# Mutating a minibinder against a Pseudonocardia Fe/B12 periplasmic-binding domain-containing protein

The target was an Fe/B12 periplasmic-binding domain-containing protein from Pseudonocardia.

Target sequence: MPPTGGEDPRSQPARTAALTGVISDAGGGGRRAFIDATGASVSLPPSIRRFVATDEVVGGLLSALGGDVVGCAGSLDGVAAVGEQRAPDLRAVAALKPDVIVTGAVERAHDLVDARLVAALRRVAPVIAVDTGRPAAAGADLRALLGRGTAAPSTAKPPRPRPPAPNRSPGPPSTTPDLF

Starting binder sequence: SKEEEKVKKEIKELVRELIEIFKKEGSEYAKRIIRILELLADFAEEGYIKVIFFLARYIVKLARKDGSIKNLKKVEKIVKKIEKKIKKLKKLS

Computed backbone of the complex, before any changes:
Amino acid sequence: MPPTGGEDPRSQPARTAALTGVISDAGGGGRRAFIDATGASVSLPPSIRRFVATDEVVGGLLSALGGDVVGCAGSLDGVAAVGEQRAPDLRAVAALKPDVIVTGAVERAHDLVDARLVAALRRVAPVIAVDTGRPAAAGADLRALLGRGTAAPSTAKPPRPRPPAPNRSPGPPSTTPDLF
Amino acid sequence: SKEEEKVKKEIKELVRELIEIFKKEGSEYAKRIIRILELLADFAEEGYIKVIFFLARYIVKLARKDGSIKNLKKVEKIVKKIEKKIKKLKKLS
């Protein structure tokens, strides 16, 4: 019974005749939950090879870290274009058969021109957000997606929903007069 | 290492110089480039060599696309200095 959240393993957009749920790698130890920058728990296949990025920065980061970026919204050298920055073309994305679609994040939401695109993209493949405004967290998330341990359990240290308190960083008044 | 930290600091100083150039431009396009420069500085601190190389080249790509950038030659010169420092950082890591 898929949850309305849409991160269920039922996100297998292959042609109906193919019943592509069969292509999930049963020998890979099953699917893994990944907590993305929006705080959503996303069910990822055990083996991730083909990435689509929804903007040039995300695509470039993935590629620079050794990922196989088969498509990128916008223009990224050597990578098939799948629409404009943060506005991917659904048919172009689907034609590339990605294992994961990666977006940026803004205020714990997917960085897309139209928020409704998230649900449409999830019909093609799992969709995760990476917060490029937090480089250490972004680097860790991207390496987890790319590290040969795609079977590495994201549950080992699932961060709670990102970002837990965006305006809490200045909470401590710490107005100690360090130096005047 | 101390040498790595010195090179990271030099990269950040060059990034800051670029940010000042684009602040004087004031356009929405320049603001986008400033954000990418801030990402470069943050990833440089983390030591992501290939990422900061990509971002440095991406900044030039963006600057070239915007025909209104008045200091393109100066921007390209500074980015070239950044690329040299990234190569040095790569050798130290």

All structures and outcomes here were computed, and none was measured.

## 1. E46M/Y48W/F54L/K61N

The mutant containing E46M/Y48W/F54L/K61N was predicted to bind far more loosely than the starting design. Originally, the binder's loop residue Y48 lay against target L65 and R143 and hydrogen-bonded to the latter, while E46 grazed target A136. On binder helix 3, F54 covered target G60 and L76, and K61 hydrogen-bonded to the target's S75 backbone. The mutant could not be placed reliably, and no single mutation could be blamed. The starting sequence remained the working design.

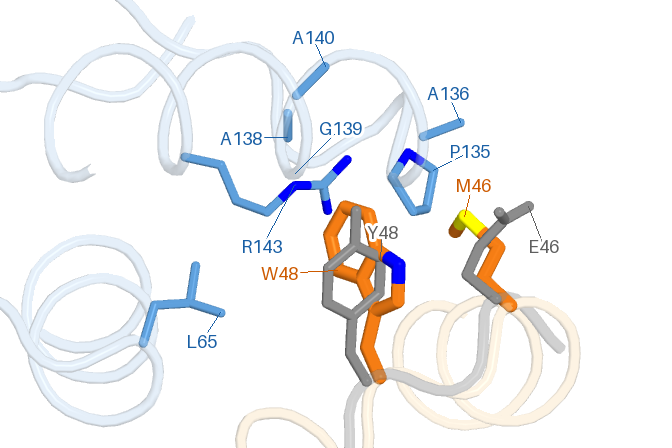
Y48W and E46M laid onto the earlier pose near target L65, A136 and R143, with old side chains gray, new ones orange and target residues blue. The close-ups each come from a single predicted structure, whose polar contacts are dashed; the description keeps to bonds found in a majority of the models.

## 2. Y58K

With Y58K, the binder was expected to bind worse. The helix 3 tyrosine had hydrogen-bonded to target E56 and Q85 while resting against E56 and V57. Lysine formed a salt bridge with E56, but the pose shifted and binder K61 lost its bond to target S75. One charge pair apparently could not replace a ring offering both packing and hydrogen bonds. Y58 was kept.

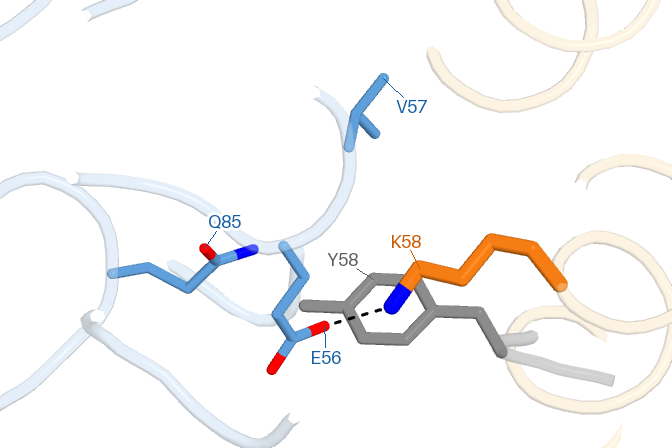
Y58K beside target E56, V57 and Q85.

## 3. Y48H

For this binder, Y48H helped predicted binding. Histidine gave up the tyrosine's packing against target L65 and R143 but kept a hydrogen bond to R143, and E46 on binder helix 2 gained a salt bridge with that arginine. The smaller ring may have left room for the acid to approach. This mutant became the working design.

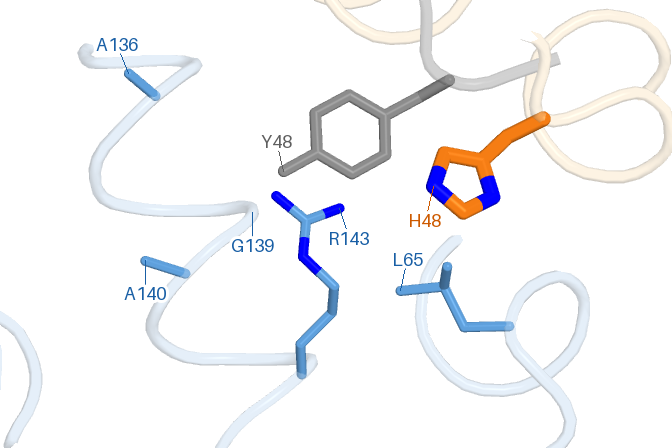
Y48H near target L65 and R143.

## 4. K50E

When K50E was modeled, the complex was destabilized. Both side chains at this helix 3 position rested against target A64, and binder L39 even gained contact with target L61. The contacts did not explain the decline, though the charge reversal may have contributed. K50 stayed.

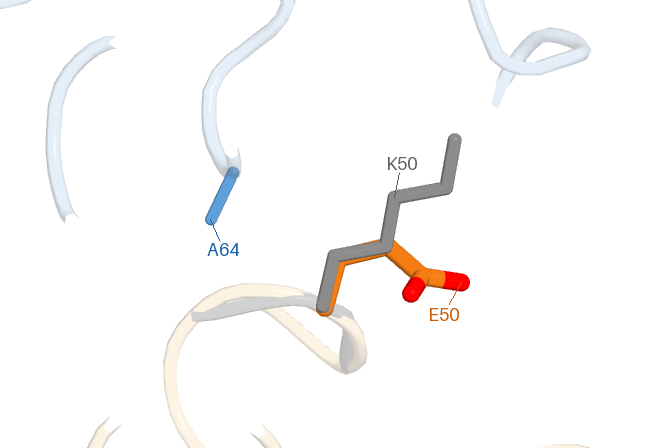
K50E beside target A64, with the old binder laid onto the new pose.

## 5. F43D

Our calculations indicated that F43D strongly disfavored complex formation. In the working design, this helix 2 phenylalanine only brushed target L61, L65, G139 and R143. Aspartate made no consistent contact and the pose moved, breaking the salt bridge from binder E46 to target R143 and separating binder V51 from target A64. The ring may have supported the binder's shape beside a largely nonpolar patch. F43 was retained.

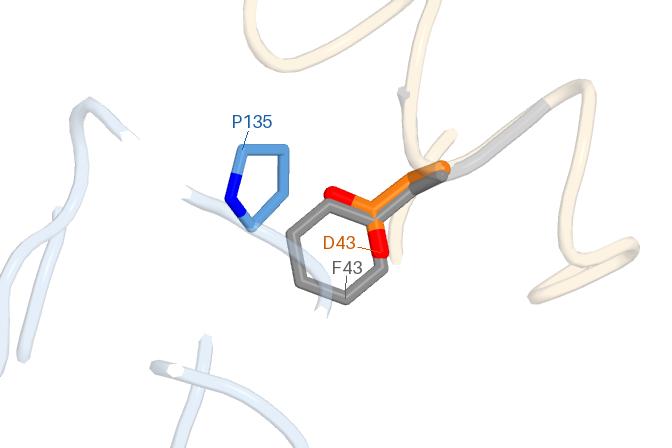
F43D near target P135, with the old binder laid onto the new pose.

## 6. R32E/E38R/L39Y/K61P

R32E/E38R/L39Y/K61P produced a steep decline in predicted binding. On binder helix 2, R32 had grazed target Q85, while E38 lightly touched and L39 pressed against target P135. Binder K61 had paired with target E56 and bonded to the S75 backbone. Proline could supply neither interaction and tends to disrupt helices, but with no dependable pose, its effect could not be separated from the charge reversals or the bulkier tyrosine. The mutant was dropped.

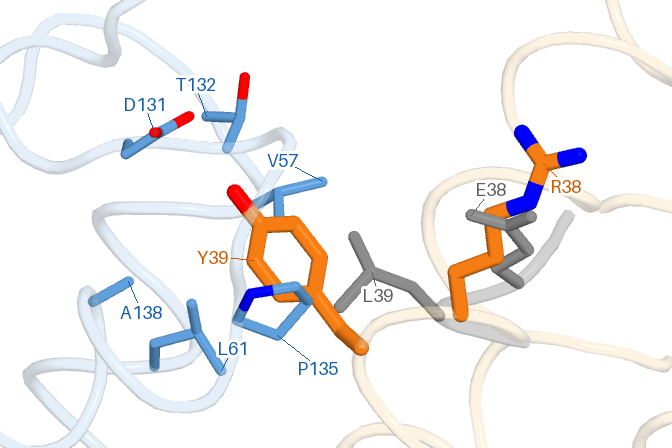
L39Y and E38R near target L61, T132 and P135.

## 7. F43H

The sequence containing F43H was predicted to bind much more loosely. Histidine settled against target P135 in a shifted pose, and binder V51 and F54 reached target L61. However, binder L39 left target P135, V51 left target A64, and the E46 salt bridge to target R143 disappeared. Together with F43D, this suggested that the position needed hydrophobic bulk, which a small polar ring did not supply. F43 stayed.

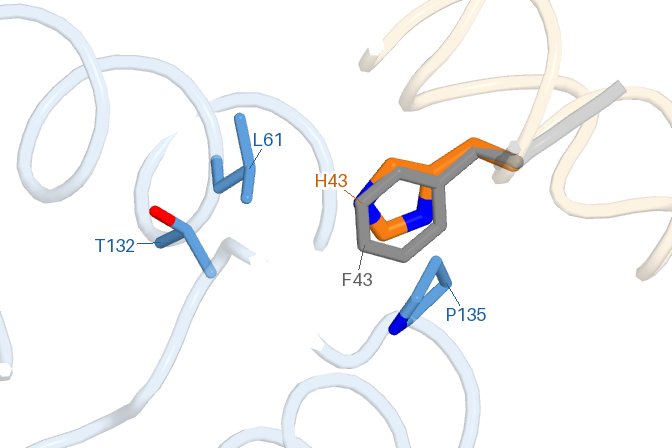
F43H near target L61, T132 and P135, with the old binder laid onto the new pose.

## 8. Y58V

With Y58V, the binder was expected to bind far worse. Valine only grazed target V57, giving up the hydrogen bonds to target E56 and Q85 and the broad packing of the ring. It probably lacked both the reach and the polar tip that this site favored, whereas lysine had at least engaged E56. The working design was unchanged.

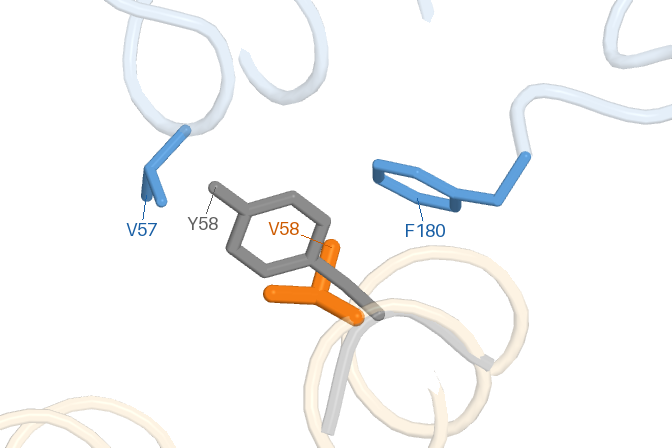
Y58V near target V57 and F180, with the old binder laid onto the new pose.

## 9. R32F/F54E/Y58L/K61R

In the model, R32F/F54E/Y58L/K61R severely hindered binding, and no reliable pose emerged. F54E put a charge where a ring had covered target G60 and L76, and Y58L removed the hydroxyl that bonded to target E56 and Q85. Either could have been costly, but neither was isolated from the mutations at binder R32 and K61. None was carried forward.

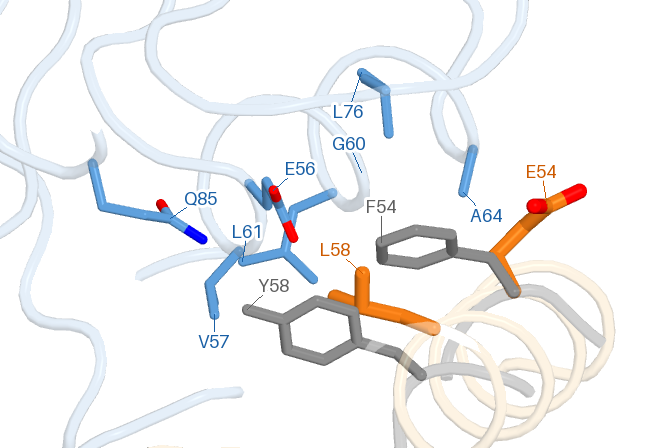
Y58L and F54E near target E56, V57, G60, L76 and Q85.

## 10. E38L/E46W/Y58F/K61M

When E38L/E46W/Y58F/K61M was modeled, the complex was greatly destabilized and its arrangement became uncertain. Binder E38 had made only slight contact with target P135, but the other mutations removed the groups that bonded to target R143, E56, Q85 and S75. Nonpolar replacements seemed collectively ill suited to these polar partners. The mutant was set aside.

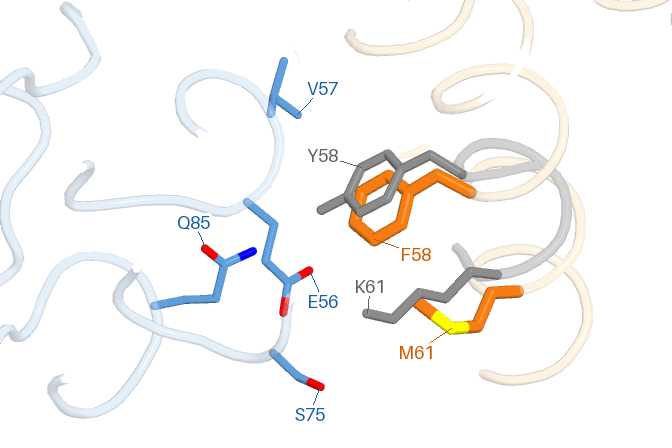
Y58F and K61M laid onto the earlier pose near target E56, V57, S75 and Q85.

## 11. R35Q/E38Q/F43Y/Y58Q

The calculations indicated that R35Q/E38Q/F43Y/Y58Q strongly disfavored complex formation. On binder helix 2, Q35 moved snugly against target G133, while Q38 and Y43 kept their predecessors' light contacts. Binder Q58 merely brushed target E56, losing the tyrosine's hydrogen bonds and packing. That loss was a plausible cause given the single mutants at 58, although the other mutations could have contributed. The working design stood.

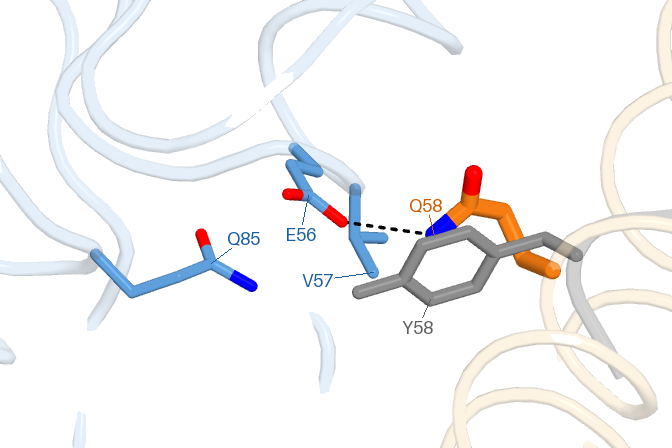
Y58Q beside target E56, V57 and Q85.

## 12. L55A

L55A brought a large decline in predicted binding. The helix 3 leucine had rested against target L61, whereas alanine made no lasting contact. Binder F54 also lost target L76, and a new contact between binder R35 and target G133 did not compensate. Leucine probably both filled the hydrophobic interface and supported the neighboring ring. L55 was kept.

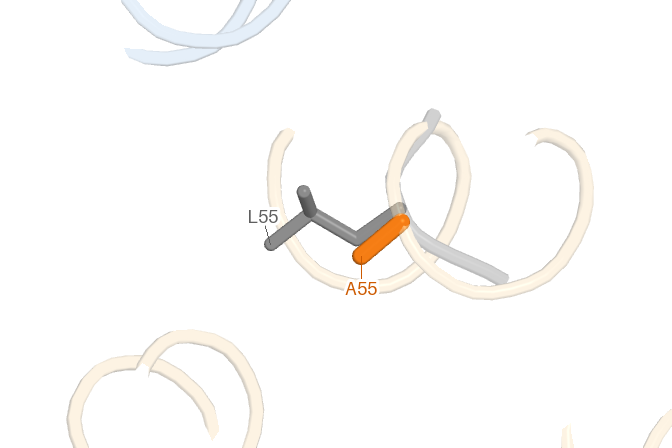
L55A, with the old binder laid onto the new pose and no target residue close enough to draw.

## 13. E38D

The sequence containing E38D was predicted to bind more tightly. The mutation shortened a helix 2 side chain while preserving its charge. Both acids only skimmed target P135, so the contacts offered no explanation. The mutant, carrying E38D/Y48H, became the working design.

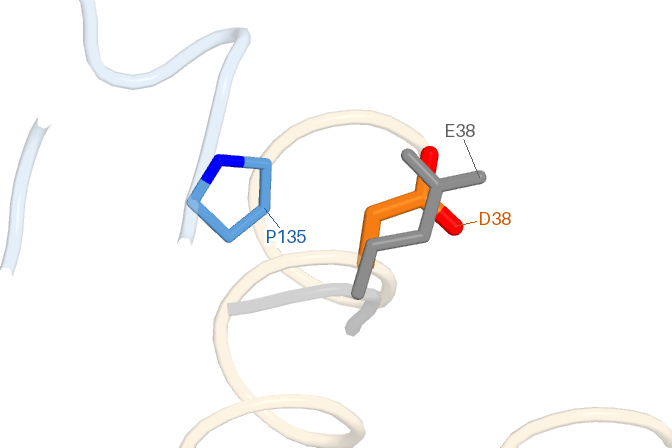
E38D beside target P135.

## 14. R35S/D38L/H48Q/K61S

With R35S/D38L/H48Q/K61S, the binder was expected to bind worse. Binder Q48 leaned on target L65 but lacked histidine's hydrogen bond to target R143, and S61 lost lysine's links to target E56 and S75. Binder S35 and L38 made only glancing contacts, while F43 gained packing against target G139. The lost polar bonds may have outweighed the added packing. The mutant was not adopted.

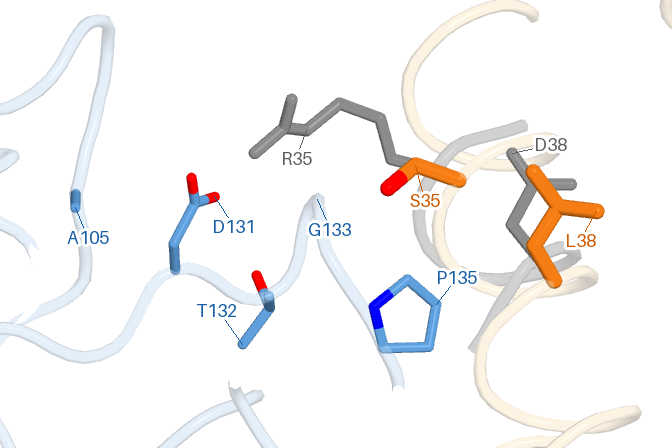
R35S and D38L near target T132, G133 and P135.

## 15. R32N/R35P/D38E/K61L

For this binder, R32N/R35P/D38E/K61L greatly hindered predicted binding, leaving no trustworthy pose. Binder R32, R35 and D38 had touched the target only lightly, but proline at 35 could have distorted helix 2, and D38E undid an earlier gain. K61L also removed the amine that engaged target E56 and S75. These effects could not be separated, and the working design was retained.

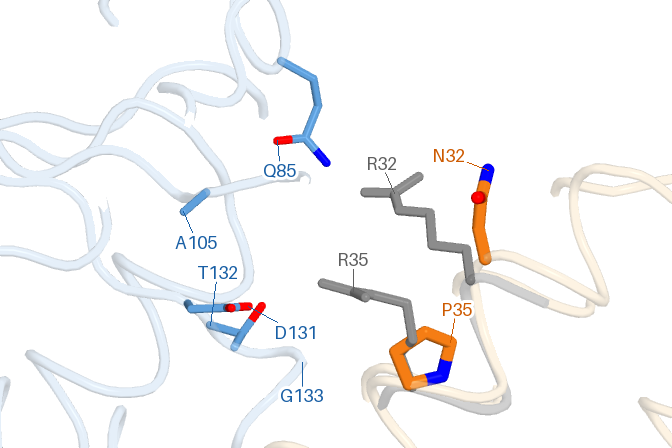
R35P and R32N laid onto the earlier pose near target Q85, T132 and G133.

## 16. I19V/R35K/D38N/D42Y

When I19V/R35K/D38N/D42Y was modeled, the complex was stabilized. On binder helix 2, D42 had rested against target P135 alone, whereas tyrosine covered both P135 and A136. Binder K35 grazed target T132 and G133, N38 still skimmed P135, and position 19 on helix 1 stayed out of the interface. An aromatic face plausibly suited the proline and alanine, but D42Y was not tested alone. All four mutations entered the working design.

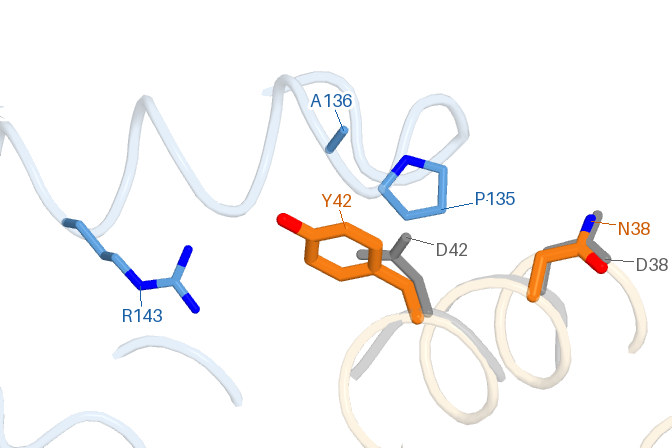
D42Y and D38N near target P135, A136 and R143.

## 17. F54K

Our calculations indicated that F54K disfavored complex formation. Lysine lay against target A64 instead of covering G60 and L76. Binder K35 gained packing against target G133, while L39 lost target T132. A flat, nonpolar ring probably fitted over the glycine and leucine better than a flexible, charged chain. F54 stayed.

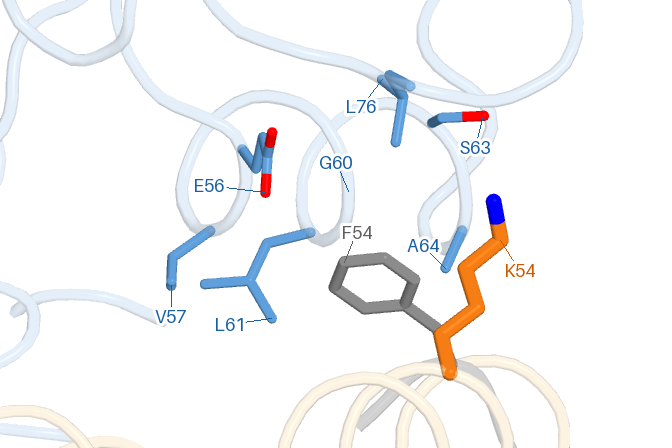
F54K near target G60, A64 and L76.

## 18. V51A

V51A left predicted binding about the same. The helix 3 valine had nestled against target A64 and L65, while alanine only brushed target L61 and A64. Binder F43 and H48 gained contact with target L65, and Y42 with target G139, so neighbors may have made up for the smaller side chain. With no clear gain, V51 was kept.

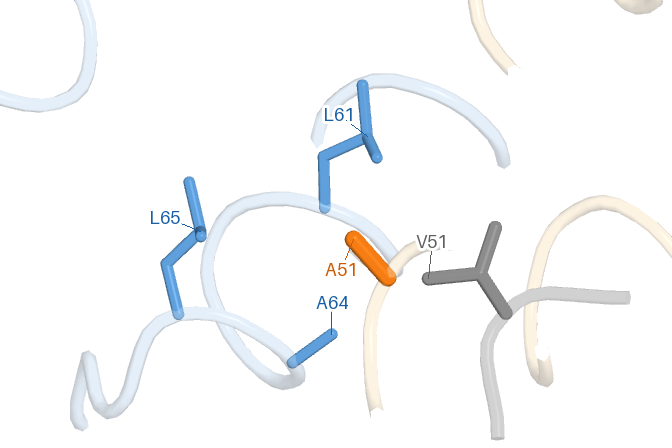
V51A beside target L61, A64 and L65.

## The final design and the target's preferences

The best design was mutant 16, which differed from the start by I19V/R35K/E38N/D42Y/Y48H. It was predicted to bind far better than the starting binder, with a confidently modeled interface.

Final binder sequence: SKEEEKVKKEIKELVRELVEIFKKEGSEYAKRIIKILNLLAYFAEEGHIKVIFFLARYIVKLARKDGSIKNLKKVEKIVKKIEKKIKKLKKLS

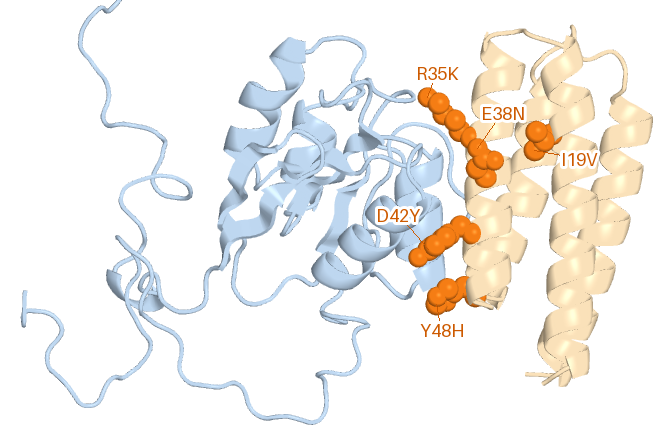
The whole final complex, with the target pale blue, the binder pale orange and side chains that differ from the start as orange spheres.

The predictions favored hydrophobic side chains from binder helices 2 and 3 across the target's nonpolar surface. Binder L55 met target L61, F54 covered target G60 and L76, I36 met target V57, and L39 spanned target L61, T132 and P135. Binder F43 was also preferred despite its light contacts. Tyrosine at binder position 42 covered target P135 and A136, though its benefit was seen only alongside other mutations. Beside target A64, binder position 50 favored lysine over glutamate, and 51 accepted valine or alanine.

The favored polar groups were binder Y58, which combined packing with hydrogen bonds to target E56 and Q85, and H48, which bonded to target R143. Binder K61 linked target E56 and the S75 backbone, and every mutant replacing it fared worse, although it was never changed alone.

The predictions argued against replacing binder Y58, shortening L55, putting aspartate or histidine at 43, putting lysine at 54, or removing several polar contacts at once.